The target is the protein with UniProt accession Q58102.

Target sequence: LMDVHVLFSGGKDSSLSAVILKKLGYNPHLITINFGVIPSYKLAEETAKILGFKHKVITLDRKIVEKAADMIIEHKYPGPAIQYVHKTVLEILADEYSILADGTRRDDRVPKLSYSEIQSLEMRKNIQYITPLMGFGYKTLRHLASEFFILEEIKSGTKLSSDYEAEIRHILKERGESPEKYFPEHKQTRVVGLKKEI

Starting antibody Fv, with its heavy chain (HC) and light chain (LC) each numbered sequentially: VH: EVQLVESGGGLVKPGGSLRLSCAASGFTFSDYYMSWVRQTPEKRLEWVAYISTSGSTIYFPDSVQGRFTISRDNAKNSLYLQMNSLRAEDTAVYYCAREPWYDSEYFDYWGQGTTVTVSS VL: DIVMTQTPLSLSVTPGQPASISCKSSQSLLHYQGKTYLNWYLQKPGQSPQLLIYEVSNRFSGVPDRFSGSGSGTDFTLKISRVEAEDVGVYYCMQGIHLPYTFGGGTKVEIK

Here is the predicted structure of the unmutated complex.
Amino acid sequence: LMDVHVLFSGGKDSSLSAVILKKLGYNPHLITINFGVIPSYKLAEETAKILGFKHKVITLDRKIVEKAADMIIEHKYPGPAIQYVHKTVLEILADEYSILADGTRRDDRVPKLSYSEIQSLEMRKNIQYITPLMGFGYKTLRHLASEFFILEEIKSGTKLSSDYEAEIRHILKERGESPEKYFPEHKQTRVVGLKKEI
Amino acid sequence: EVQLVESGGGLVKPGGSLRLSCAASGFTFSDYYMSWVRQTPEKRLEWVAYISTSGSTIYFPDSVQGRFTISRDNAKNSLYLQMNSLRAEDTAVYYCAREPWYDSEYFDYWGQGTTVTVSS
Amino acid sequence: DIVMTQTPLSLSVTPGQPASISCKSSQSLLHYQGKTYLNWYLQKPGQSPQLLIYEVSNRFSGVPDRFSGSGSGTDFTLKISRVEAEDVGVYYCMQGIHLPYTFGGGTKVEIK
Repeated sequence: LMDVHVLFSGGKDSSLSAVILKKLGYNPHLITINFGVIPSYKLAEETAKILGFKHKVITLDRKIVEKAADMIIEHKYPGPAIQYVHKTVLEILADEYSILADGTRRDDRVPKLSYSEIQSLEMRKNIQYITPLMGFGYKTLRHLASEFFILEEIKSGTKLSSDYEAEIRHILKERGESPEKYFPEHKQTRVVGLKKEI
Repeated sequence: EVQLVESGGGLVKPGGSLRLSCAASGFTFSDYYMSWVRQTPEKRLEWVAYISTSGSTIYFPDSVQGRFTISRDNAKNSLYLQMNSLRAEDTAVYYCAREPWYDSEYFDYWGQGTTVTVSS
Repeated sequence: DIVMTQTPLSLSVTPGQPASISCKSSQSLLHYQGKTYLNWYLQKPGQSPQLLIYEVSNRFSGVPDRFSGSGSGTDFTLKISRVEAEDVGVYYCMQGIHLPYTFGGGTKVEIK
């Protein structure tokens, strides 16, 4: 039984990735990243309990999200900054863990590593990086999520969440910026219960 | 087949109230966000409200905030719009519209509409 | 609120000829995760609106391939490669990136 460390936000995609890996015979360990700005990890801790997987919060250097905020202010667009944070997180975790996973989907744009970026990460760090949802389209992911999870609906940025966006929004506010200028609202779901045993 | 049927429209004086209903069939109603969208006599489309699958999240534009309420009864496959303190500018055809909840922000099916006329 | 501006206001087309409708938004409709929340609806005479195109270029189920959408950022186009009599009606663009959802003012398409 191989251990896999799953980047975990408590959302439907990272939760589904962990479930799929468990079904495939891996032993999932959930990791939520925090940067010491606000305690954004609390909702992910609650979801990890619901799912029944081991969970760890890792606090990384606040400078990572300070630079992300710099990038957003300079470029007026959050995509490159979110990509930078995700890549940096993966690089750091790759020094500690040999099998990493996340909830990246086929139809995602950001954060998402290209094939060459994945190959580079795996070769340089001697790790495996697994994206279990990449083989599924939107309709299949919708079906699977609805089969396993009870979901709570929130608008991004309106409640504390455990993704990178929450702490970056906070830094932008500290700098006198309006985070909603850069981070549009959209519906976001969080797993609050299970419909099926895992 | 997806069907949405609105009812409850009519003529009402300014300051009055109306309650609109939307009966849904042909799909699992509780799996979808629902909205009300109105079309003014000038043929402009204006979004009026939406409600999440469970009813826990509700939004209104400023133009109707505090005057309208939206609700749903998932056991009866029904969506409601309570309109109070009606004004002439609320005169419109009111449509209920279905919104896929998963990673989407559009209306995939609309009802036939019910007409609300606010006139003295 | 995001203002959606459609041009032209009306369009009279000879059957079988192409038509093109422009929609411009007051701010970008691109979400940083990659989706662009621009949709198109058609309201045929006497009917309710119906979805044609979602997320810029995706045809909804049952929509003929003569309809295509394109664009990015703030500038979007709906094209009908060969207009047919059943395509008559009012076309609306809509943004879904920020509440309140807002629609363009509509473009009426008629047959000459």

All structures and binding effects described here are predicted by computation, and none has been measured in a laboratory.

## Round 1: Aromatic side chains in the LC

LC Q33F/H98Y/L99Y, which places aromatic side chains in CDR-L1 and CDR-L3, ranks just as poorly as the starting design. Neither version has a reliable modelled position on the target, so there are no contacts to compare. The starting design remains the parent sequence, meaning the best so far and the one that receives the next edits.

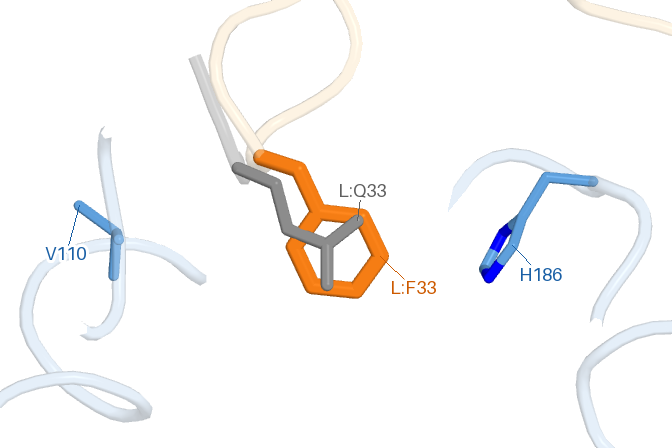
LC Q33F near target Val110 and His186, with the old side chain gray, the new one orange and target residues blue. In every panel, a dashed line is a polar contact in that particular model; the text goes by what most predictions agree on, which may be fewer bonds.

## Round 2: A lysine and flexible hydrophobic residues

HC T53K with LC Q33L/I97M leaves the ranking equally poor. Adding a positive charge to CDR-H2 and changing CDR-L1 and CDR-L3 still yields no trustworthy arrangement of the complex, and the edits are dropped.

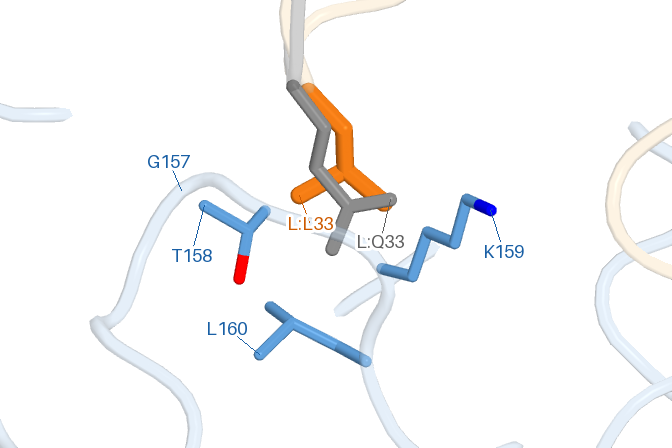
LC Q33L near target Gly157, Thr158, Lys159 and Leu160, with the old binder superimposed on the new pose.

## Round 3: Polar edits in both CDR3 loops

HC S104E with LC G96S/H98Q outperforms the parent sequence in silico. A defined interface now emerges. HC Glu104 lies against target Tyr138 and Arg142, forming a hydrogen bond with the tyrosine and a salt bridge with the arginine. LC Gln98 rests on target Glu185, while LC Ser96 only grazes target His186.

Pairing an acid with an arginine plausibly helps settle the pose, but the individual contributions cannot be separated. All three edits are carried forward.

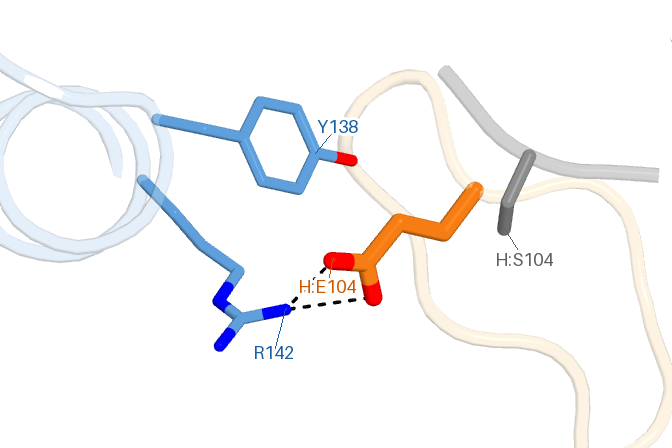
HC S104E beside target Tyr138 and Arg142.

## Round 4: Positive charge in CDR-L1 and CDR-L2

LC Q33R/K35R/E55K is predicted to be helpful. LC Arg33 retains the glutamine's main-chain hydrogen bond to target Arg109 and adds a salt bridge to target Asp108. LC Arg35, like the lysine before it, sits near the positive charge of target Arg105, but also pairs with target Asp107 and Asp108. LC position 55 makes no lasting contact in either form.

Matching this acidic loop probably outweighs the loss of hydrogen bonds from CDR-H3 to target Tyr138. The set joins the parent sequence.

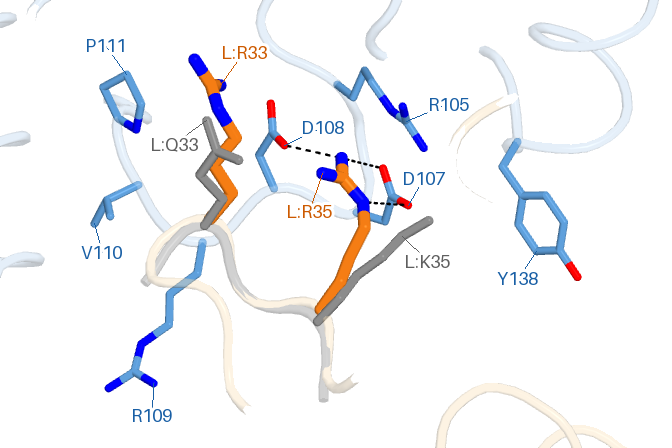
LC Q33R/K35R with target Arg105, Asp107, Asp108 and Arg109.

## Round 5: CDR-H1, CDR-H2 and LC position 33

Predicted affinity is higher with HC S35N/Y50W/S54R and LC R33Q. In CDR-H2, HC Trp50 exchanges the tyrosine's hydrogen bond to target Glu153 for packing against target Glu153 and Lys187. HC Arg54 reaches target Ile150, which the short serine did not. HC position 35, in CDR-H1, has no persistent target contact before or after.

LC Gln33 gives up the salt bridge to target Asp108 but bonds through its backbone to target Arg109 and Val110. Elsewhere, HC Glu105 gains a salt bridge to target Lys187. Broader packing by CDR-H2 may explain the gain, although no edit is isolated. All four are kept.

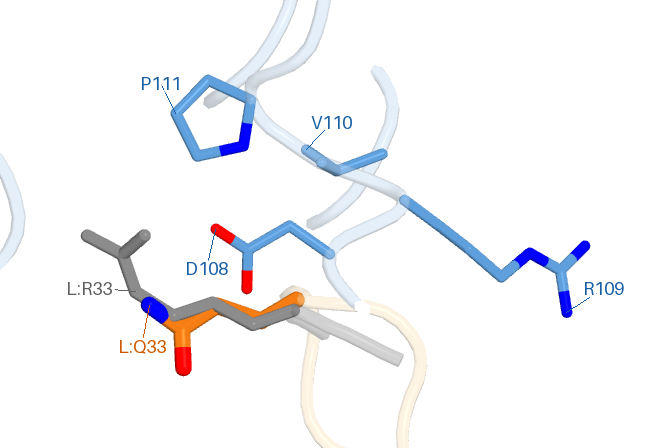
LC R33Q alongside target Asp108, Arg109, Val110 and Pro111.

## Round 6: HC positions 35 and 54

HC N35S/R54K ranks lower and is discarded. HC Lys54 meets target Ile150 just as the arginine does, and HC position 35 still has no stable partner on the target. The contacts do not explain the drop, and either edit could be responsible.

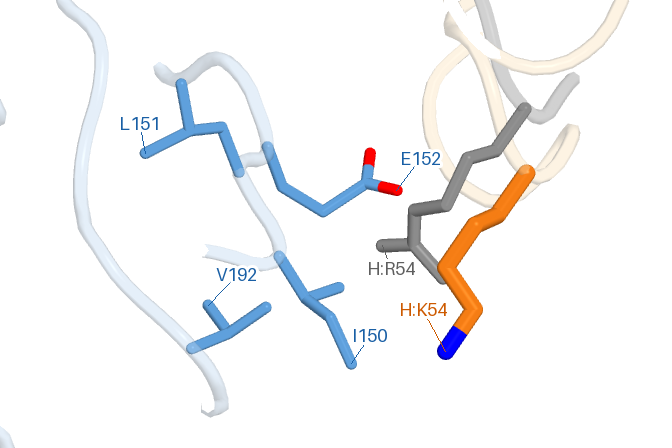
HC R54K near target Ile150, Leu151, Glu152 and Val192.

## Round 7: Hydrophobic positions in the CDR3 loops

HC W101I with LC I97H is predicted to be harmless, though without benefit. HC Trp101 spans target Arg142, Ala145 and Leu151, whereas the smaller isoleucine reaches only the leucine. LC His97 stays against target Pro184 but loses the backbone hydrogen bond to target His186.

Other contacts rearrange, with HC Tyr33 switching its hydrogen bond from target Glu153 to Thr189 and HC Ser52 bonding to target Glu152. These shifts may offset the losses. The parent sequence is unchanged.

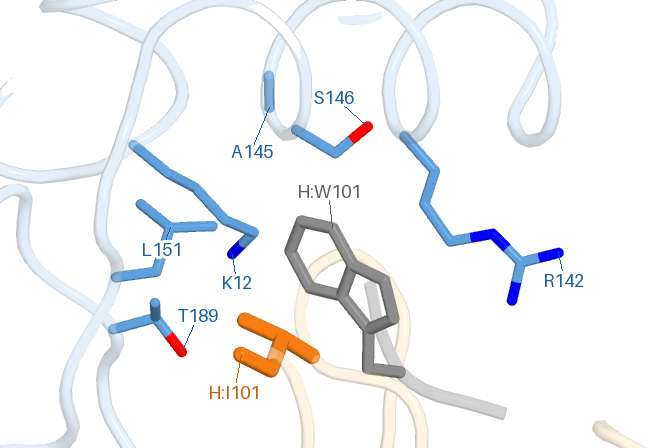
HC W101I among target Arg142, Ala145, Ser146 and Leu151.

## Round 8: Phenylalanine at LC position 30

LC L30F probably underperforms in silico and is not adopted. Both side chains at this CDR-L1 position lie against target Tyr77, so the ring finds no new partner. Nearby, LC Gln33 loses its main-chain hydrogen bond to target Val110, suggesting that the extra bulk may disturb the loop.

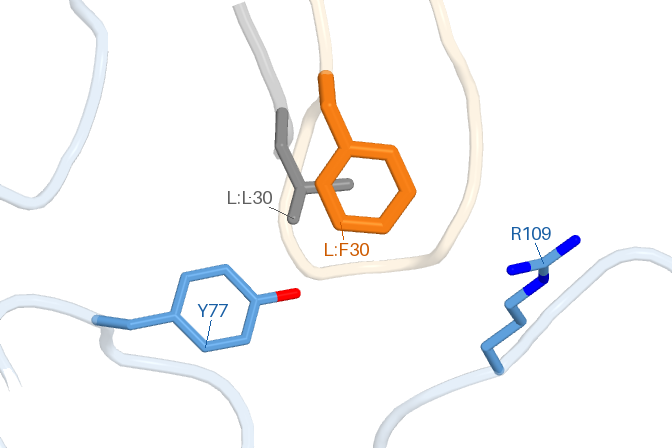
LC L30F with target Tyr77 and Arg109.

## Round 9: Aspartate at HC position 102

The predicted effect of HC Y102D is positive. The tyrosine in CDR-H3 contacts target Lys12, Arg105, Leu141 and Arg142 and hydrogen-bonds to target Asp13. The aspartate covers less surface, but forms a salt bridge with target Lys12 and a hydrogen bond with target Tyr138. Its neighbor, HC Asp103, gains hydrogen bonds to target Tyr138 and His186.

This single edit earns the credit and is retained. An acid suits these largely basic surroundings, but the benefit could also come from removing the tyrosine's hydroxyl and letting the loop resettle.

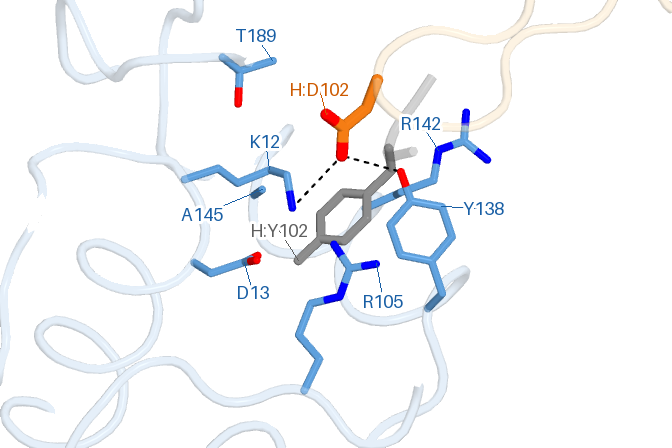
HC Y102D among target Lys12, Asp13, Arg105, Tyr138 and Arg142.

## Round 10: Tyrosine at LC position 98

LC Q98Y is predicted to be very harmful. The glutamine in CDR-L3 lies along target Glu185, while the tyrosine contacts target Pro184 instead. The effects reach the other chain, where HC Asp103 loses its salt bridge to target Arg105 and its hydrogen bond to target His186.

A bulky ring here may shift the binder enough to pull CDR-H3 away from its partners. The parent sequence keeps the glutamine.

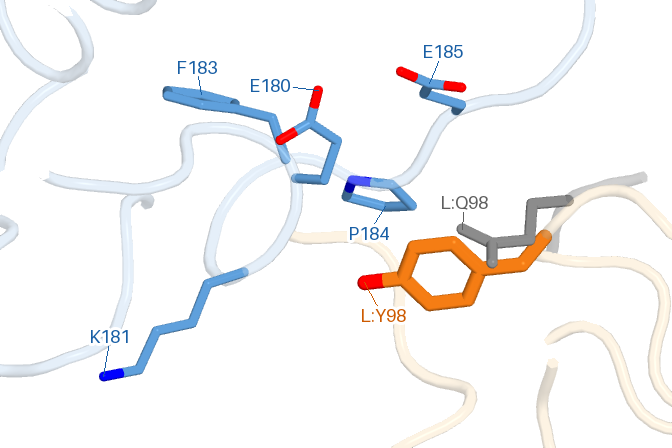
LC Q98Y beside target Phe183, Pro184 and Glu185.

## Round 11: Longer polar side chains in the HC

HC S52N/D103E ranks higher. In CDR-H2, HC Ser52 hardly reaches target Glu153, but asparagine both rests against it and hydrogen-bonds to it. HC Thr57 also gains a hydrogen bond to target Glu152.

In CDR-H3, HC Glu103 preserves the aspartate's salt bridge to target Arg105 and backbone bond to target Tyr138. Longer by a methylene group, it also pairs with target Lys12 and leans on that tyrosine, although it approaches the negative charge of target Asp13. Extra reach could help at either site, and both edits enter the parent sequence.

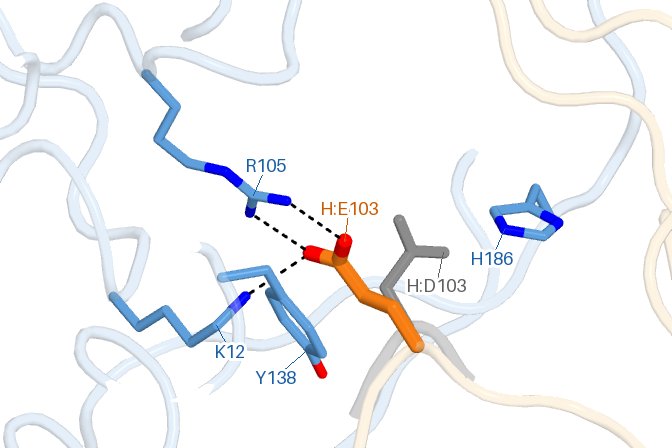
HC D103E with target Lys12, Arg105, Tyr138 and His186.

## Round 12: Glutamine at LC position 30

Predicted affinity is about the same with LC L30Q. The polar side chain loses the leucine's contact with target Tyr77, and HC Arg54 and HC Ser56 lose their bonds to target Glu152. The contacts do not show why this costs so little, but the leucine appears dispensable. With no gain, the edit is left out.

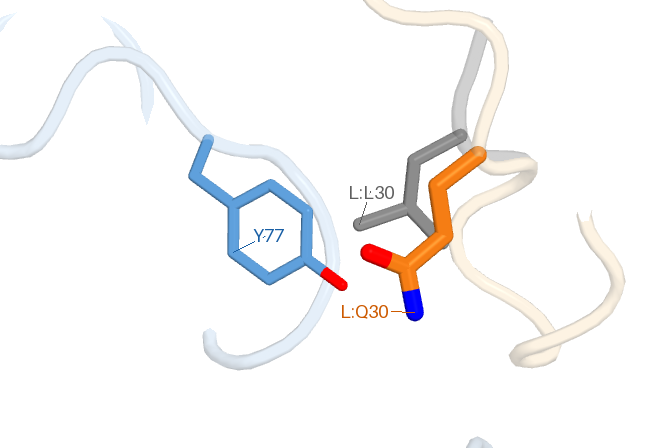
LC L30Q near target Tyr77.

## Round 13: An HC acid and two LC tyrosines

HC E103M with LC Y37S/Y101H underperforms severely in silico. Uncharged methionine cannot maintain the salt bridges to target Lys12 and Arg105, and it merely brushes target His186 and Lys187. In CDR-L1, LC Ser37 lacks the ring that lay against target His186. In CDR-L3, LC His101 does not reproduce the tyrosine's hydrogen bond to target Lys187.

Each edit removes a plausible anchor, so the damage cannot be assigned to any one. None is carried forward.

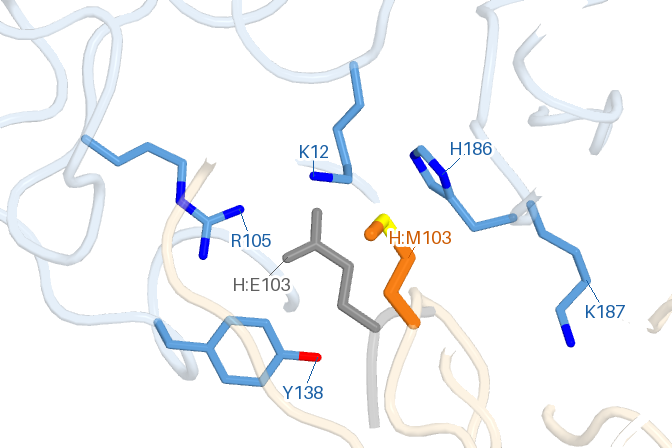
HC E103M among target Lys12, Arg105, Tyr138, His186 and Lys187.

## Round 14: HC position 102 and LC position 27

HC D102F with LC Q27K ranks roughly level with the parent sequence, which stays in place. HC Phe102 trades the salt bridge to target Lys12 for broad packing across target Lys12, Arg105, Tyr138, Leu141 and Arg142. In CDR-L1, LC Lys27 hydrogen-bonds to the backbone of target Glu180, a residue the glutamine scarcely meets.

Meanwhile, HC Trp101 and HC Glu103 lose backbone hydrogen bonds to target Arg142 and Tyr138, respectively. Gains and losses appear to balance.

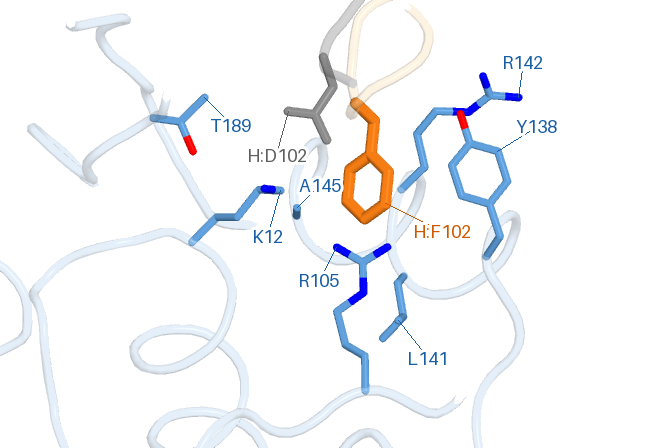
HC D102F with target Lys12, Arg105, Tyr138, Leu141 and Arg142.

## Round 15: Serine and tyrosine in the HC

The predicted effect of HC N52S/D102Y, which restores two starting residues, is strongly negative. HC Ser52 loses the asparagine's hydrogen bond to target Glu153. HC Tyr102 packs widely and bonds to target Asp13 again, but gives up the aspartate's bonds to target Lys12 and Tyr138. Its neighbors lose the same backbone bonds as in round 14, so that loss alone is unlikely to explain the drop.

The result agrees with rounds 9 and 11, though each edit's share is unknown. Both are rejected.

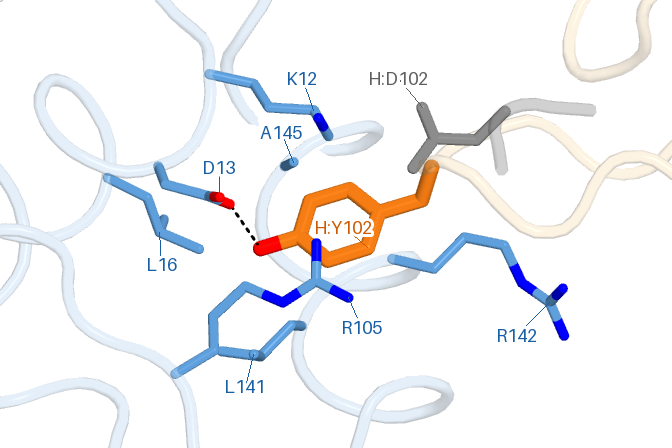
HC D102Y among target Lys12, Asp13, Arg105, Leu141, Arg142 and Ala145.

## Round 16: Phenylalanine alone at HC position 102

HC D102F by itself is predicted to be about neutral and is not retained. As in round 14, the ring spreads over target Lys12, Arg105, Tyr138, Leu141 and Arg142, while the salt bridge and neighboring backbone bonds disappear.

Packing can apparently substitute for charge here, and LC Q27K seems to have added little. Since phenylalanine matches aspartate while tyrosine ranks below it, the hydroxyl may be the liability, although those comparisons use different parent sequences.

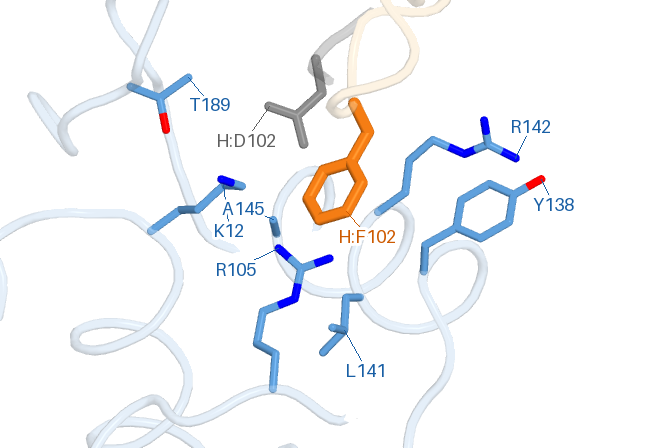
HC D102F beside target Lys12, Arg105, Tyr138, Leu141 and Arg142.

## The resulting design

The best design overall is the parent sequence established in round 11: VH: EVQLVESGGGLVKPGGSLRLSCAASGFTFSDYYMNWVRQTPEKRLEWVAWINTRGSTIYFPDSVQGRFTISRDNAKNSLYLQMNSLRAEDTAVYYCAREPWDEEEYFDYWGQGTTVTVSS VL: DIVMTQTPLSLSVTPGQPASISCKSSQSLLHYQGRTYLNWYLQKPGQSPQLLIYKVSNRFSGVPDRFSGSGSGTDFTLKISRVEAEDVGVYYCMQSIQLPYTFGGGTKVEIK

It carries HC S35N/Y50W/S52N/S54R/Y102D/D103E/S104E and LC K35R/E55K/G96S/H98Q. It ranks far above the start, and its interface is predicted with confidence.

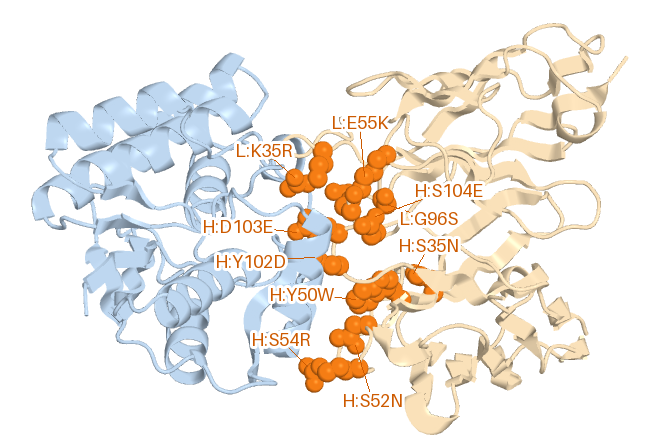
The whole final complex, with the target pale blue, the binder pale orange and side chains that differ from the start as orange spheres.

## What this target wants from a binder

The predictions favor an acidic CDR-H3 facing the target's basic residues. HC Glu103 reaches target Lys12 and Arg105, while HC Glu99 and HC Glu105 pair with target Lys187. HC position 102 accepts either aspartate for charge pairing or phenylalanine for packing.

At the target's acidic patches, the favored designs offer arginines and hydrogen-bond donors. LC Arg35 meets target Asp107 and Asp108, HC Arg54 meets target Glu152, and HC Asn52 bonds to target Glu153, with HC Trp50 packed alongside. These residues arrive in combined edits, so their individual value is less certain.

The preferred LC also keeps Tyr37 against target His186, Tyr101 bonded to target Lys187 and Gln98 along target Glu185. LC Tyr32 covers a hydrophobic patch around target Tyr77 and Phe183, though no edit tests it.

The predictions argue against tyrosine at LC position 98 or HC position 102, and probably against phenylalanine at LC position 30. They also disfavor the HC N35S/R54K pair and, strongly, removing HC Glu103 together with LC Tyr37 and LC Tyr101.